Substitutions in a minibinder against bacterial 6-carboxy-5,6,7,8-tetrahydropterin synthase

Target sequence: MIVELLGREAGLTFECMHIVPGRGDCSRIHPHFHYIDVSVDGEFDDKRRIVHLYNLKAIIARLCSTFEDKILLADYPESIQKITDKQTHYHIEINNKYYLIPKSDIFRINIPSLNIEDLAVYCIDQLITDIKNDDAFASLNYIEVVLSEGHGQRGKIKKNLR

Starting binder sequence: GRNPNGEQEFPIQVLVRNRGRLFLVLVQARASGGMRIWSDIRAFLRASDETRREVVAIARALVRAFVRDVLARQ

Computed backbone of the complex, before any changes:
């Protein structure tokens, strides 16, 4: 049985900014609005439920909170990215472009890019980690994540839990 | 505006958090220490004059230190 949380309706959203390698307007820091839809398949329990929806929603909301109000920076190769740690700011150079960012406002995320594909993989892997550490989710067979961003773009990924 | 000395300018994007709001400040800097500052007009439309001055002052200080430590040595 499949149960679905629609991120936009359920308040499973976040707003962040991206720093990406690129030319012209692509290299300018700008905001992105995201929401995350989650579908799980599982077996009925003794109360005719496959999942505790409030517990599942809480795990997803915790993931959203790690991105909220952050500037995301991927783990780009050292051939194109240099980061200098200063007292209050990071000094970032990407392809001869410079960014001075408060340390408290940045999320240095350990993925190869901020493309919707890599962000969706990060999101599902973080959720899987939390789900597998909690016996309350042991009846779930698989999870599917849809990460939405502006301009009608979505990244969809499905992984087995067992 | 024009660069009267013909020096190379370096585009720098500076983020300044002020009173819970985040401002993007766009700076064209020279290794000699001169700079021209633009702000994201949308971020400034609802800001007070005091806030605008504070944000610009913070951005100037950050860029001046960056120019001294990084660009002036190139």
């Amino acid at each position: 049985m499949i149960v679905e949380l629609l991120g936009r309706e359920a308040g499973l959203t976040f707003e962040c900014m991206h720093i990406v390698p690129g030319r012209g307007d692509c290299s300018r820091i700008h905001p992105h609005f995201h929401y995350i839809d989650v579908s799980v398949d599982g077996e009925f329990d003794d109360k005719r439920r496959i999942v505790h929806l409030y517990n599942l929603k809480a795990i997803i909301a915790r993931l959203c909170s790690t991105f909220e109000d952050k500037i995301l920076l991927a783990d780009y190769p050292e051939s194109i990215q240099k980061i200098t740690d200063k007292q209050t700011h990071y000094h970032i150079e990407i392809n001869n472009k410079y960014y001075l960012i408060p340390k408290s406002d940045i999320f240095r995320i350990n993925i190869p890019s901020l493309n919707i594909e890599d962000l969706a993989v990060y999101c599902i892997d973080q959720l899987i980690t939390d789900i597998k550490n909690d016996d309350a989710f042991a009846s779930l067979n698989y999870i599917e994540v849809v990460l939405s961003e502006g301009h009608g773009q979505r990244g969809k990924i499905k992984k087995n839990l067992r | 505006g024009r660069n009267p000395n013909g020096e190379q300018e370096f585009p720098i994007q500076v983020l300044v958090r002020n009173r819970g709001r985040l401002f993007l400040v766009l700076v064209q800097a020279r290794a000699s220490g001169g700079m021209r500052i633009w702000s994201d007009i949308r971020a400034f439309l609802r800001a007070s004059d005091e806030t605008r001055r504070e944000v610009v002052a913070i951005a100037r200080a950050l860029v001046r230190a960056f120019v001294r430590d990084v660009l002036a040595r190139q």

All structures and outcomes described here are computed predictions, and none comes from an experiment.

Step 1. I12→W replaces a residue in the binder's first strand that rests against target Y98 and L100. The result is a large predicted loss. The variant cannot be placed reliably on the target, which suggests that an indole ring is too bulky for the space isoleucine occupies. The starting design remains the parent sequence.

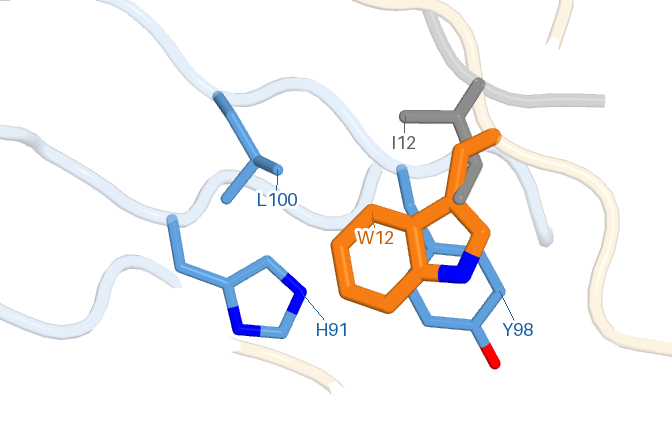
I12→W beside target H91, Y98 and L100, with the old side chain in gray, the new one in orange and target residues in blue. Dashes in these pictures mark polar contacts in a single prediction; some don't hold up in repeat predictions, and the text doesn't count them.

Step 2. Q13→F alters a first-strand glutamine that hydrogen-bonds to the backbone of target S27 and I29 and touches target R28, I29 and Y99. Its own backbone pairs with that of target Y98 and L100. Predicted binding is weaker, and the binder's position becomes uncertain. A likely cause is that phenylalanine has no side-chain group able to replace the amide's hydrogen bonds.

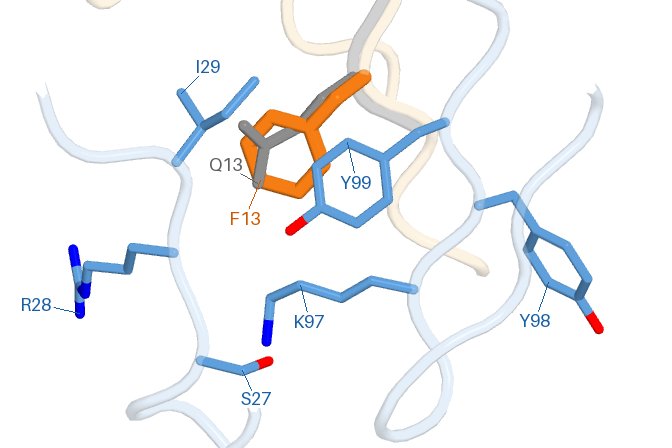
Q13→F with target S27, R28, I29, Y98 and Y99.

Step 3. L71→Y changes a leucine near the end of the binder's second helix, where it lies against target Y98. This gives a predicted loss. No dependable complex emerges, so the new contacts are unknown, but the larger, stiffer tyrosine may fit less well beside the target's ring.

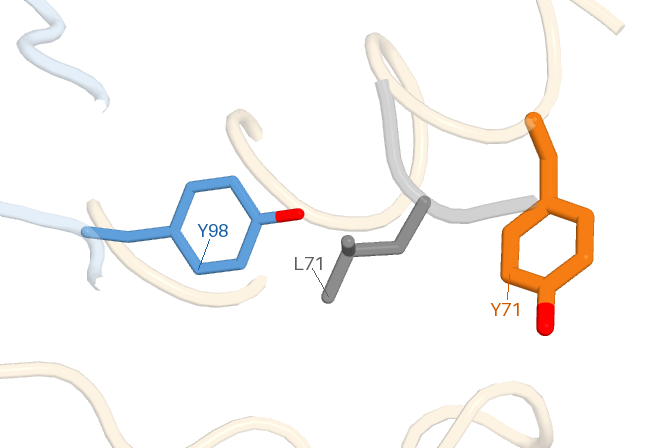
L71→Y next to target Y98, with the variant laid onto the earlier design's pose.

Step 4. Q13→Y returns to the binder glutamine that links the target backbone at S27 and I29 with the target strand around Y99. Predicted binding is weaker than for the parent sequence, with no well-defined placement. Tyrosine can form hydrogen bonds, but a hydroxyl at the tip of a ring probably cannot reproduce the reach and geometry of the amide.

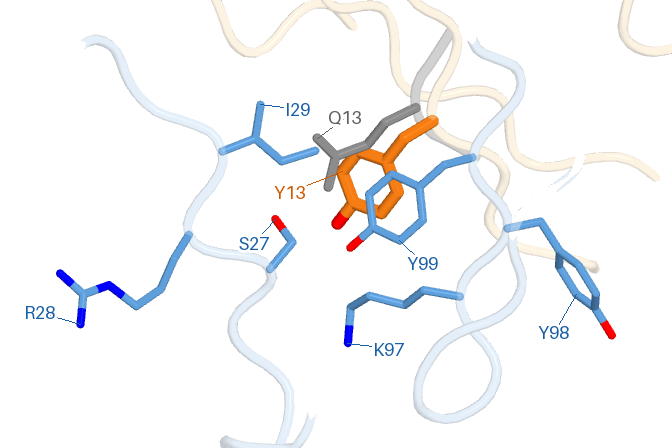
Q13→Y among target S27, R28, I29, Y98 and Y99.

Step 5. L15→F acts on a first-strand leucine that contacts target I29, I71 and I101 and shares a backbone hydrogen bond with target L100. The substitution brings a predicted gain and enters the parent sequence. F15 keeps those contacts, and its backbone adds a hydrogen bond to target H89. Binder L22 now reaches target D105, while binder Q13 loses its contact with target R28 and both its contact and hydrogen bond with I29. The ring plausibly fills the patch of isoleucines more completely than leucine does.

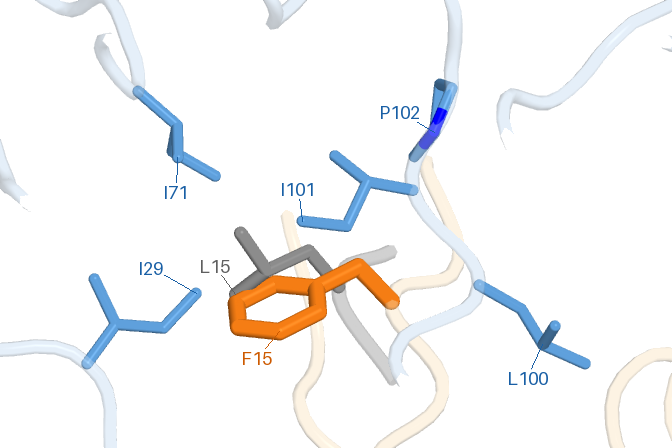
L15→F with target I29, I71, L100, I101 and P102.

Step 6. V14→W swaps the first-strand valine that leans on target L100. Predicted binding is much weaker, and the binder has no trustworthy position on the target. Valine suits a strand and takes little room, so tryptophan may crowd the paired backbones on either side of it.

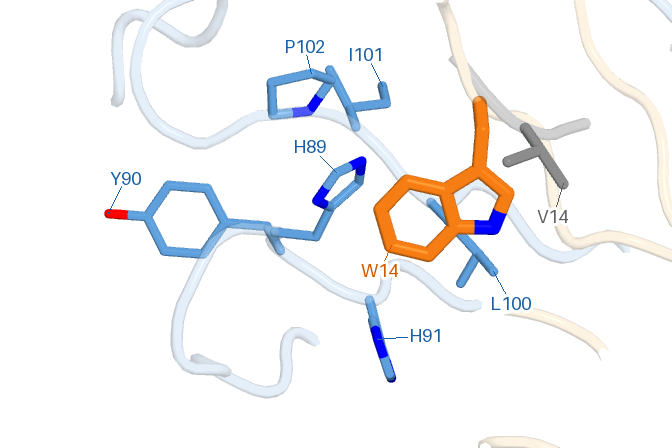
V14→W near target H89, H91, L100 and P102, with the variant superimposed on the earlier design's pose.

Step 7. V63→I adds one carbon to a residue of the binder's second helix that only grazes target L100. A large predicted loss follows, and the arrangement of the complex is unresolved. So slight a contact does not explain the size of the effect. One possibility is that the helix is packed too tightly here to accept extra volume.

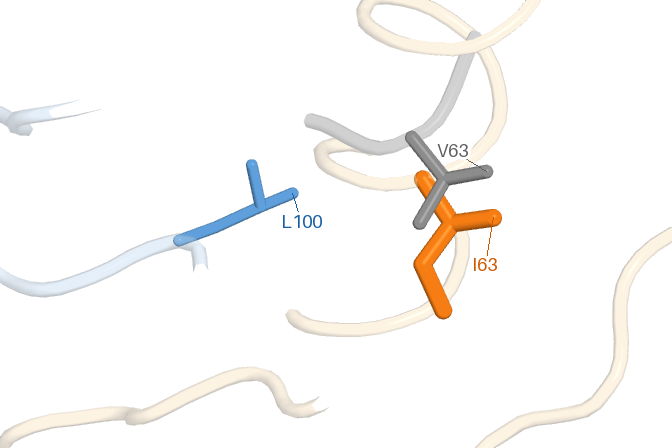
V63→I beside target L100.

Step 8. F15→T exchanges the binder ring seated against target I29, I71 and I101 for threonine. The predicted loss is large, and no reliable binding mode is found. Threonine is comfortable in strands, but it is probably too short and too polar to cover this hydrophobic patch.

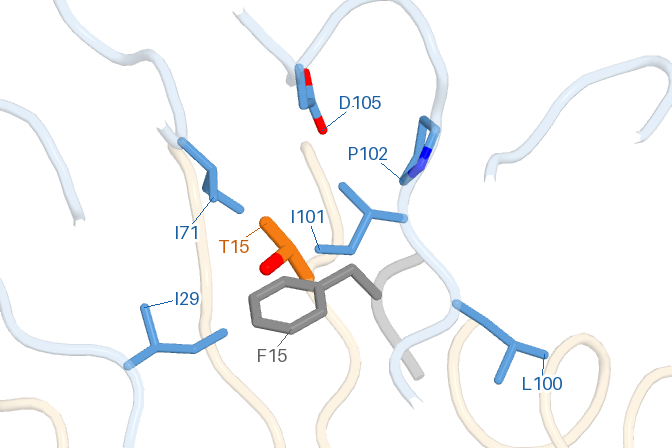
F15→T with target I29, I71, L100 and I101.

Step 9. I12→E puts an acidic side chain where the binder's isoleucine meets target Y98 and L100. Binding is predicted to be far weaker. The new contacts cannot be assigned with confidence, but a carboxylate here would presumably shed water without finding a positive partner in return.

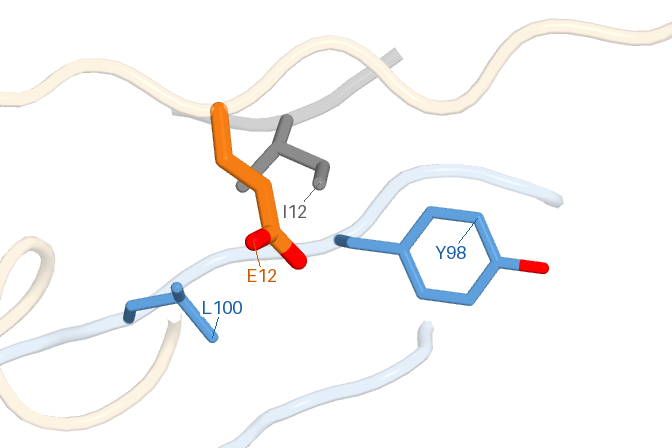
I12→E near target Y98 and L100, with the variant overlaid on the earlier design's pose.

Step 10. R17→P replaces the first-strand arginine that forms a salt bridge with target D105. The outcome is a large predicted loss. P17 sits against target P102, and the salt bridge is gone. The missing charge pair is one likely cause. Proline also restricts the backbone and lacks an amide hydrogen, so it may distort the strand, and this step cannot separate the two effects.

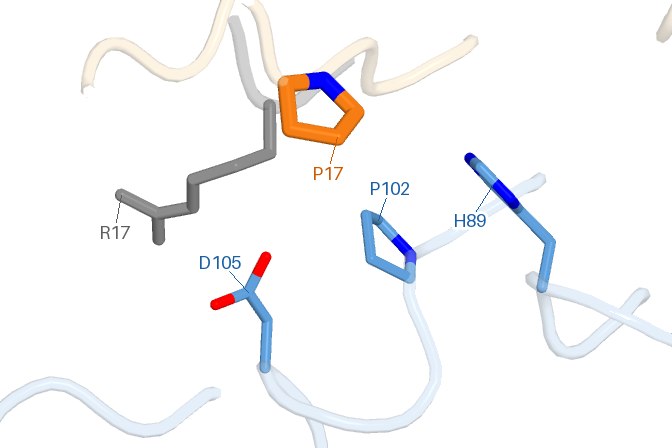
R17→P with target H89, P102 and D105.

Step 11. F15→N places an amide at the binder position facing target I29, I71 and I101. Predicted binding falls far below that of the parent sequence, and the docking is uncertain. Together with the threonine result, this suggests that the site needs a sizeable nonpolar side chain.

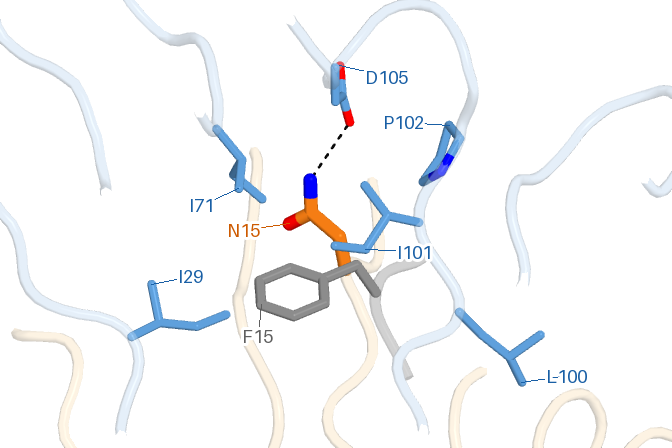
F15→N among target I29, I71, L100 and I101.

Step 12. I12→W is applied to the parent sequence carrying F15, in which binder I12 still touches target Y98 and L100. It again produces a large predicted loss, without a credible placement. The phenylalanine further along the strand does not appear to make tryptophan any easier to accommodate.

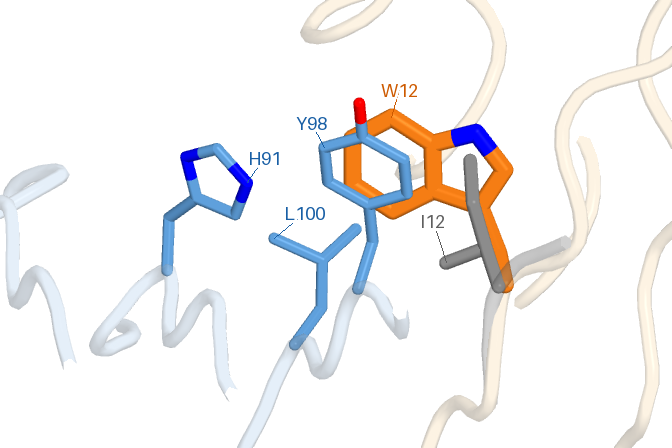
I12→W with target H91, Y98 and L100.

Step 13. F10→N changes the first-strand phenylalanine that lies on target Y98. Predicted binding is much weaker, and the variant settles into no convincing orientation. Asparagine is smaller and polar, so it probably cannot replace the broad nonpolar contact between the two aromatic rings.

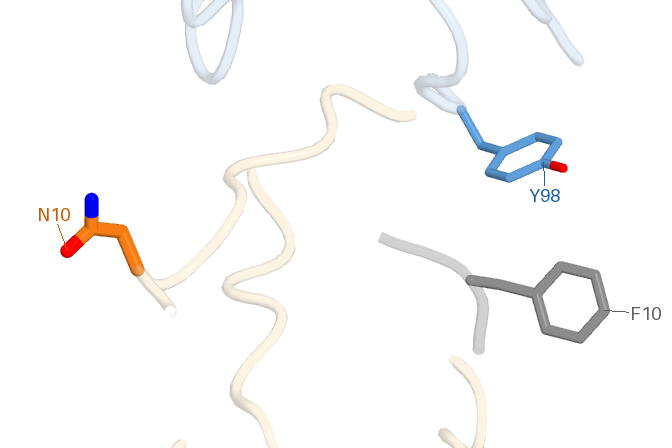
F10→N beside target Y98, with the variant laid onto the earlier design's pose.

Step 14. I41→D alters a binder loop residue that has no consistent contact with the target. Predicted binding is stronger, and the substitution is carried forward. D41 makes no lasting contact either. Elsewhere, binder Q13 regains its contact with target R28 and its hydrogen bond to the I29 backbone, and binder F15 now also touches target M17. The effect seems indirect: aspartate may suit the loop better than isoleucine and let the first strand settle closer to the target.

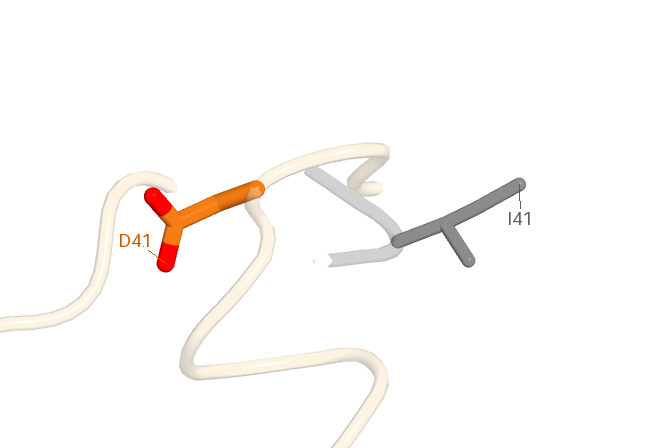
I41→D with the old binder laid onto the new pose and no target residue close enough to be drawn.

Step 15. I12→W is now made in the parent sequence carrying F15 and D41, where the isoleucine contacts target Y98 and L100. The predicted loss is again large. This time W12 is modelled against both residues, but the backbone hydrogen bond between binder P11 and target Y98 disappears. Binder Q13 also loses target R28 and its hydrogen bond to I29. This supports the idea that tryptophan fits only by pushing the strand out of place.

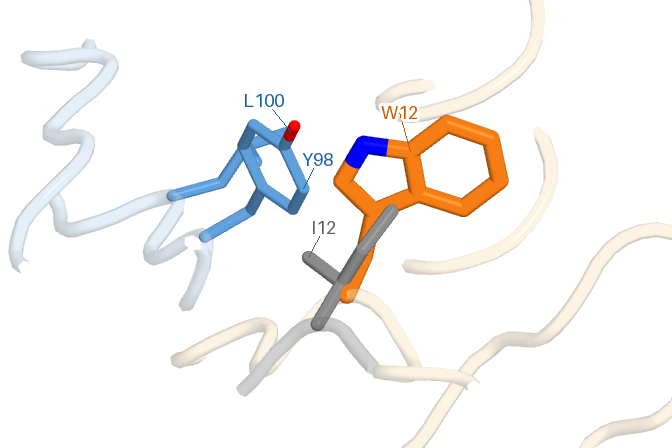
I12→W next to target Y98 and L100.

Step 16. L24→M replaces a leucine in the binder's second strand that presses against target R28. A predicted gain results, and M24 joins the parent sequence. The methionine itself only brushes R28. New contacts form from binder P11 to target Y98, binder L22 to target P102 and binder F66 to target E93, while binder L71 leaves target Y98. The flexible, unbranched side chain may allow a small adjustment across the interface, since its own contact does not explain the gain.

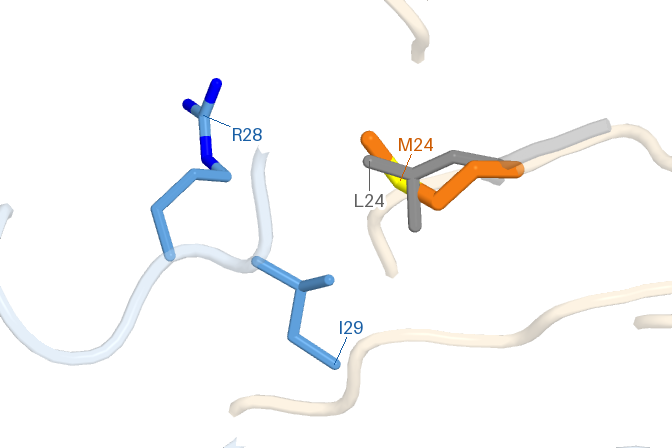
L24→M with target R28 and I29.

Step 17. D49→P changes a residue early in the binder's second helix that makes no regular contact with the target. Predicted binding is essentially unchanged, and the parent sequence keeps D49. P49 also stays clear of the target. Proline is often tolerated near the start of a helix, which may account for the neutral result.

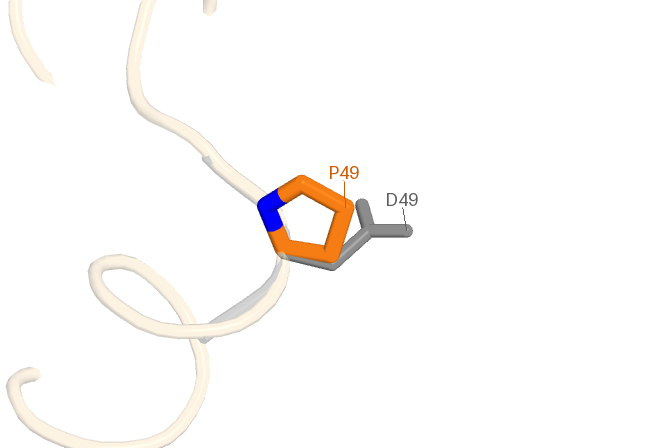
D49→P, with no target residue near enough to be drawn.

Step 18. V56→I enlarges another second-helix residue with no persistent target contact. The prediction is about level with the parent sequence, so V56 stays. I56 does not engage the target, although binder M24 moves against target R28 and binder F66 loses target E93. These shifts may offset each other or simply matter little.

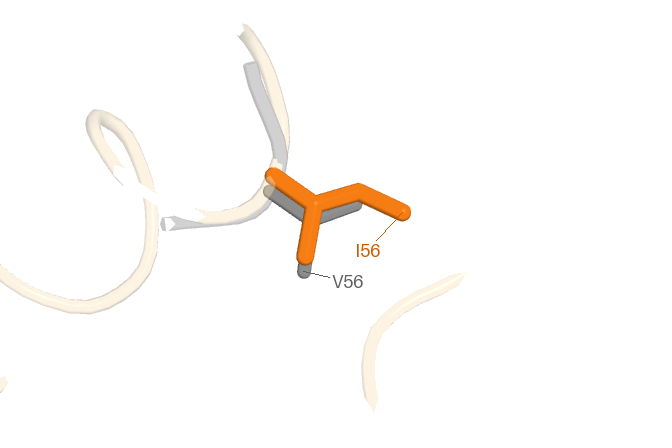
V56→I, with no target residue within drawing distance.

Step 19. D40→W replaces a binder loop aspartate that forms a salt bridge with target R28. Predicted binding is weaker, and the substitution is not kept. W40 finds no stable contact with the target, and binder Q13 loses target R28 along with its hydrogen bonds to the S27 and I29 backbone. The salt bridge may help hold this part of the target within the glutamine's reach.

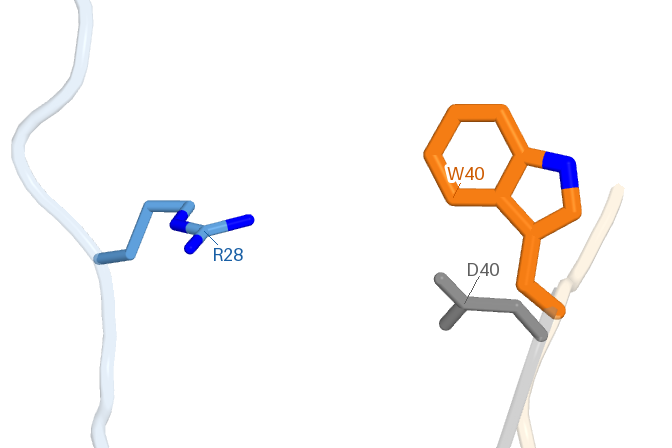
D40→W beside target R28.

The best design in the series carries L15→F + L24→M + I41→D. Its predicted binding is much stronger than that of the starting design, and its interface is modelled with confidence.

Final binder sequence: GRNPNGEQEFPIQVFVRNRGRLFMVLVQARASGGMRIWSDDRAFLRASDETRREVVAIARALVRAFVRDVLARQ

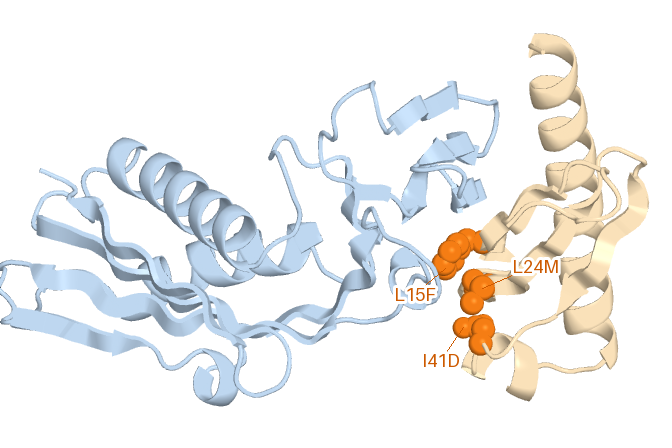
The whole final complex, with the target in pale blue, the binder in pale orange and the side chains changed by L15→F + L24→M + I41→D as orange spheres.

The predictions favor a binder whose first strand pairs with the target backbone at Y98 and L100, here through binder P11, Q13 and F15. The side chains of those two target residues are best covered by closely fitting nonpolar groups: an aromatic ring at binder position 10 and compact, branched residues at 12 and 14. At position 15, facing target M17, I29, I71 and I101, phenylalanine ranks above leucine and far above threonine or asparagine.

Around this core, the predictions favor specific polar partners. Glutamine at binder position 13 bonds to the backbone of target S27 and I29, arginine at 17 pairs with target D105, and aspartate at 40 pairs with target R28. Aspartate at binder position 41 and methionine at 24 are also preferred, apparently through indirect effects.

The binder's second helix extends the modelled interface. Its L62 meets target H89, its F66 covers target H91, E93, Y98 and L100, and its D69 and R73 form salt bridges with target K86 and E93 respectively, although R73 also lies near the like charge of target K82. No step varies these four binder positions, so their preferences are untested.

On the binder, the predictions disfavor tryptophan at 12, 14 or 40, glutamate at 12, aromatic rings at 13, small polar residues at 10 or 15, and proline at 17. Even modest enlargements in the second helix, to isoleucine at 63 or tyrosine at 71, are predicted to weaken binding, the former greatly.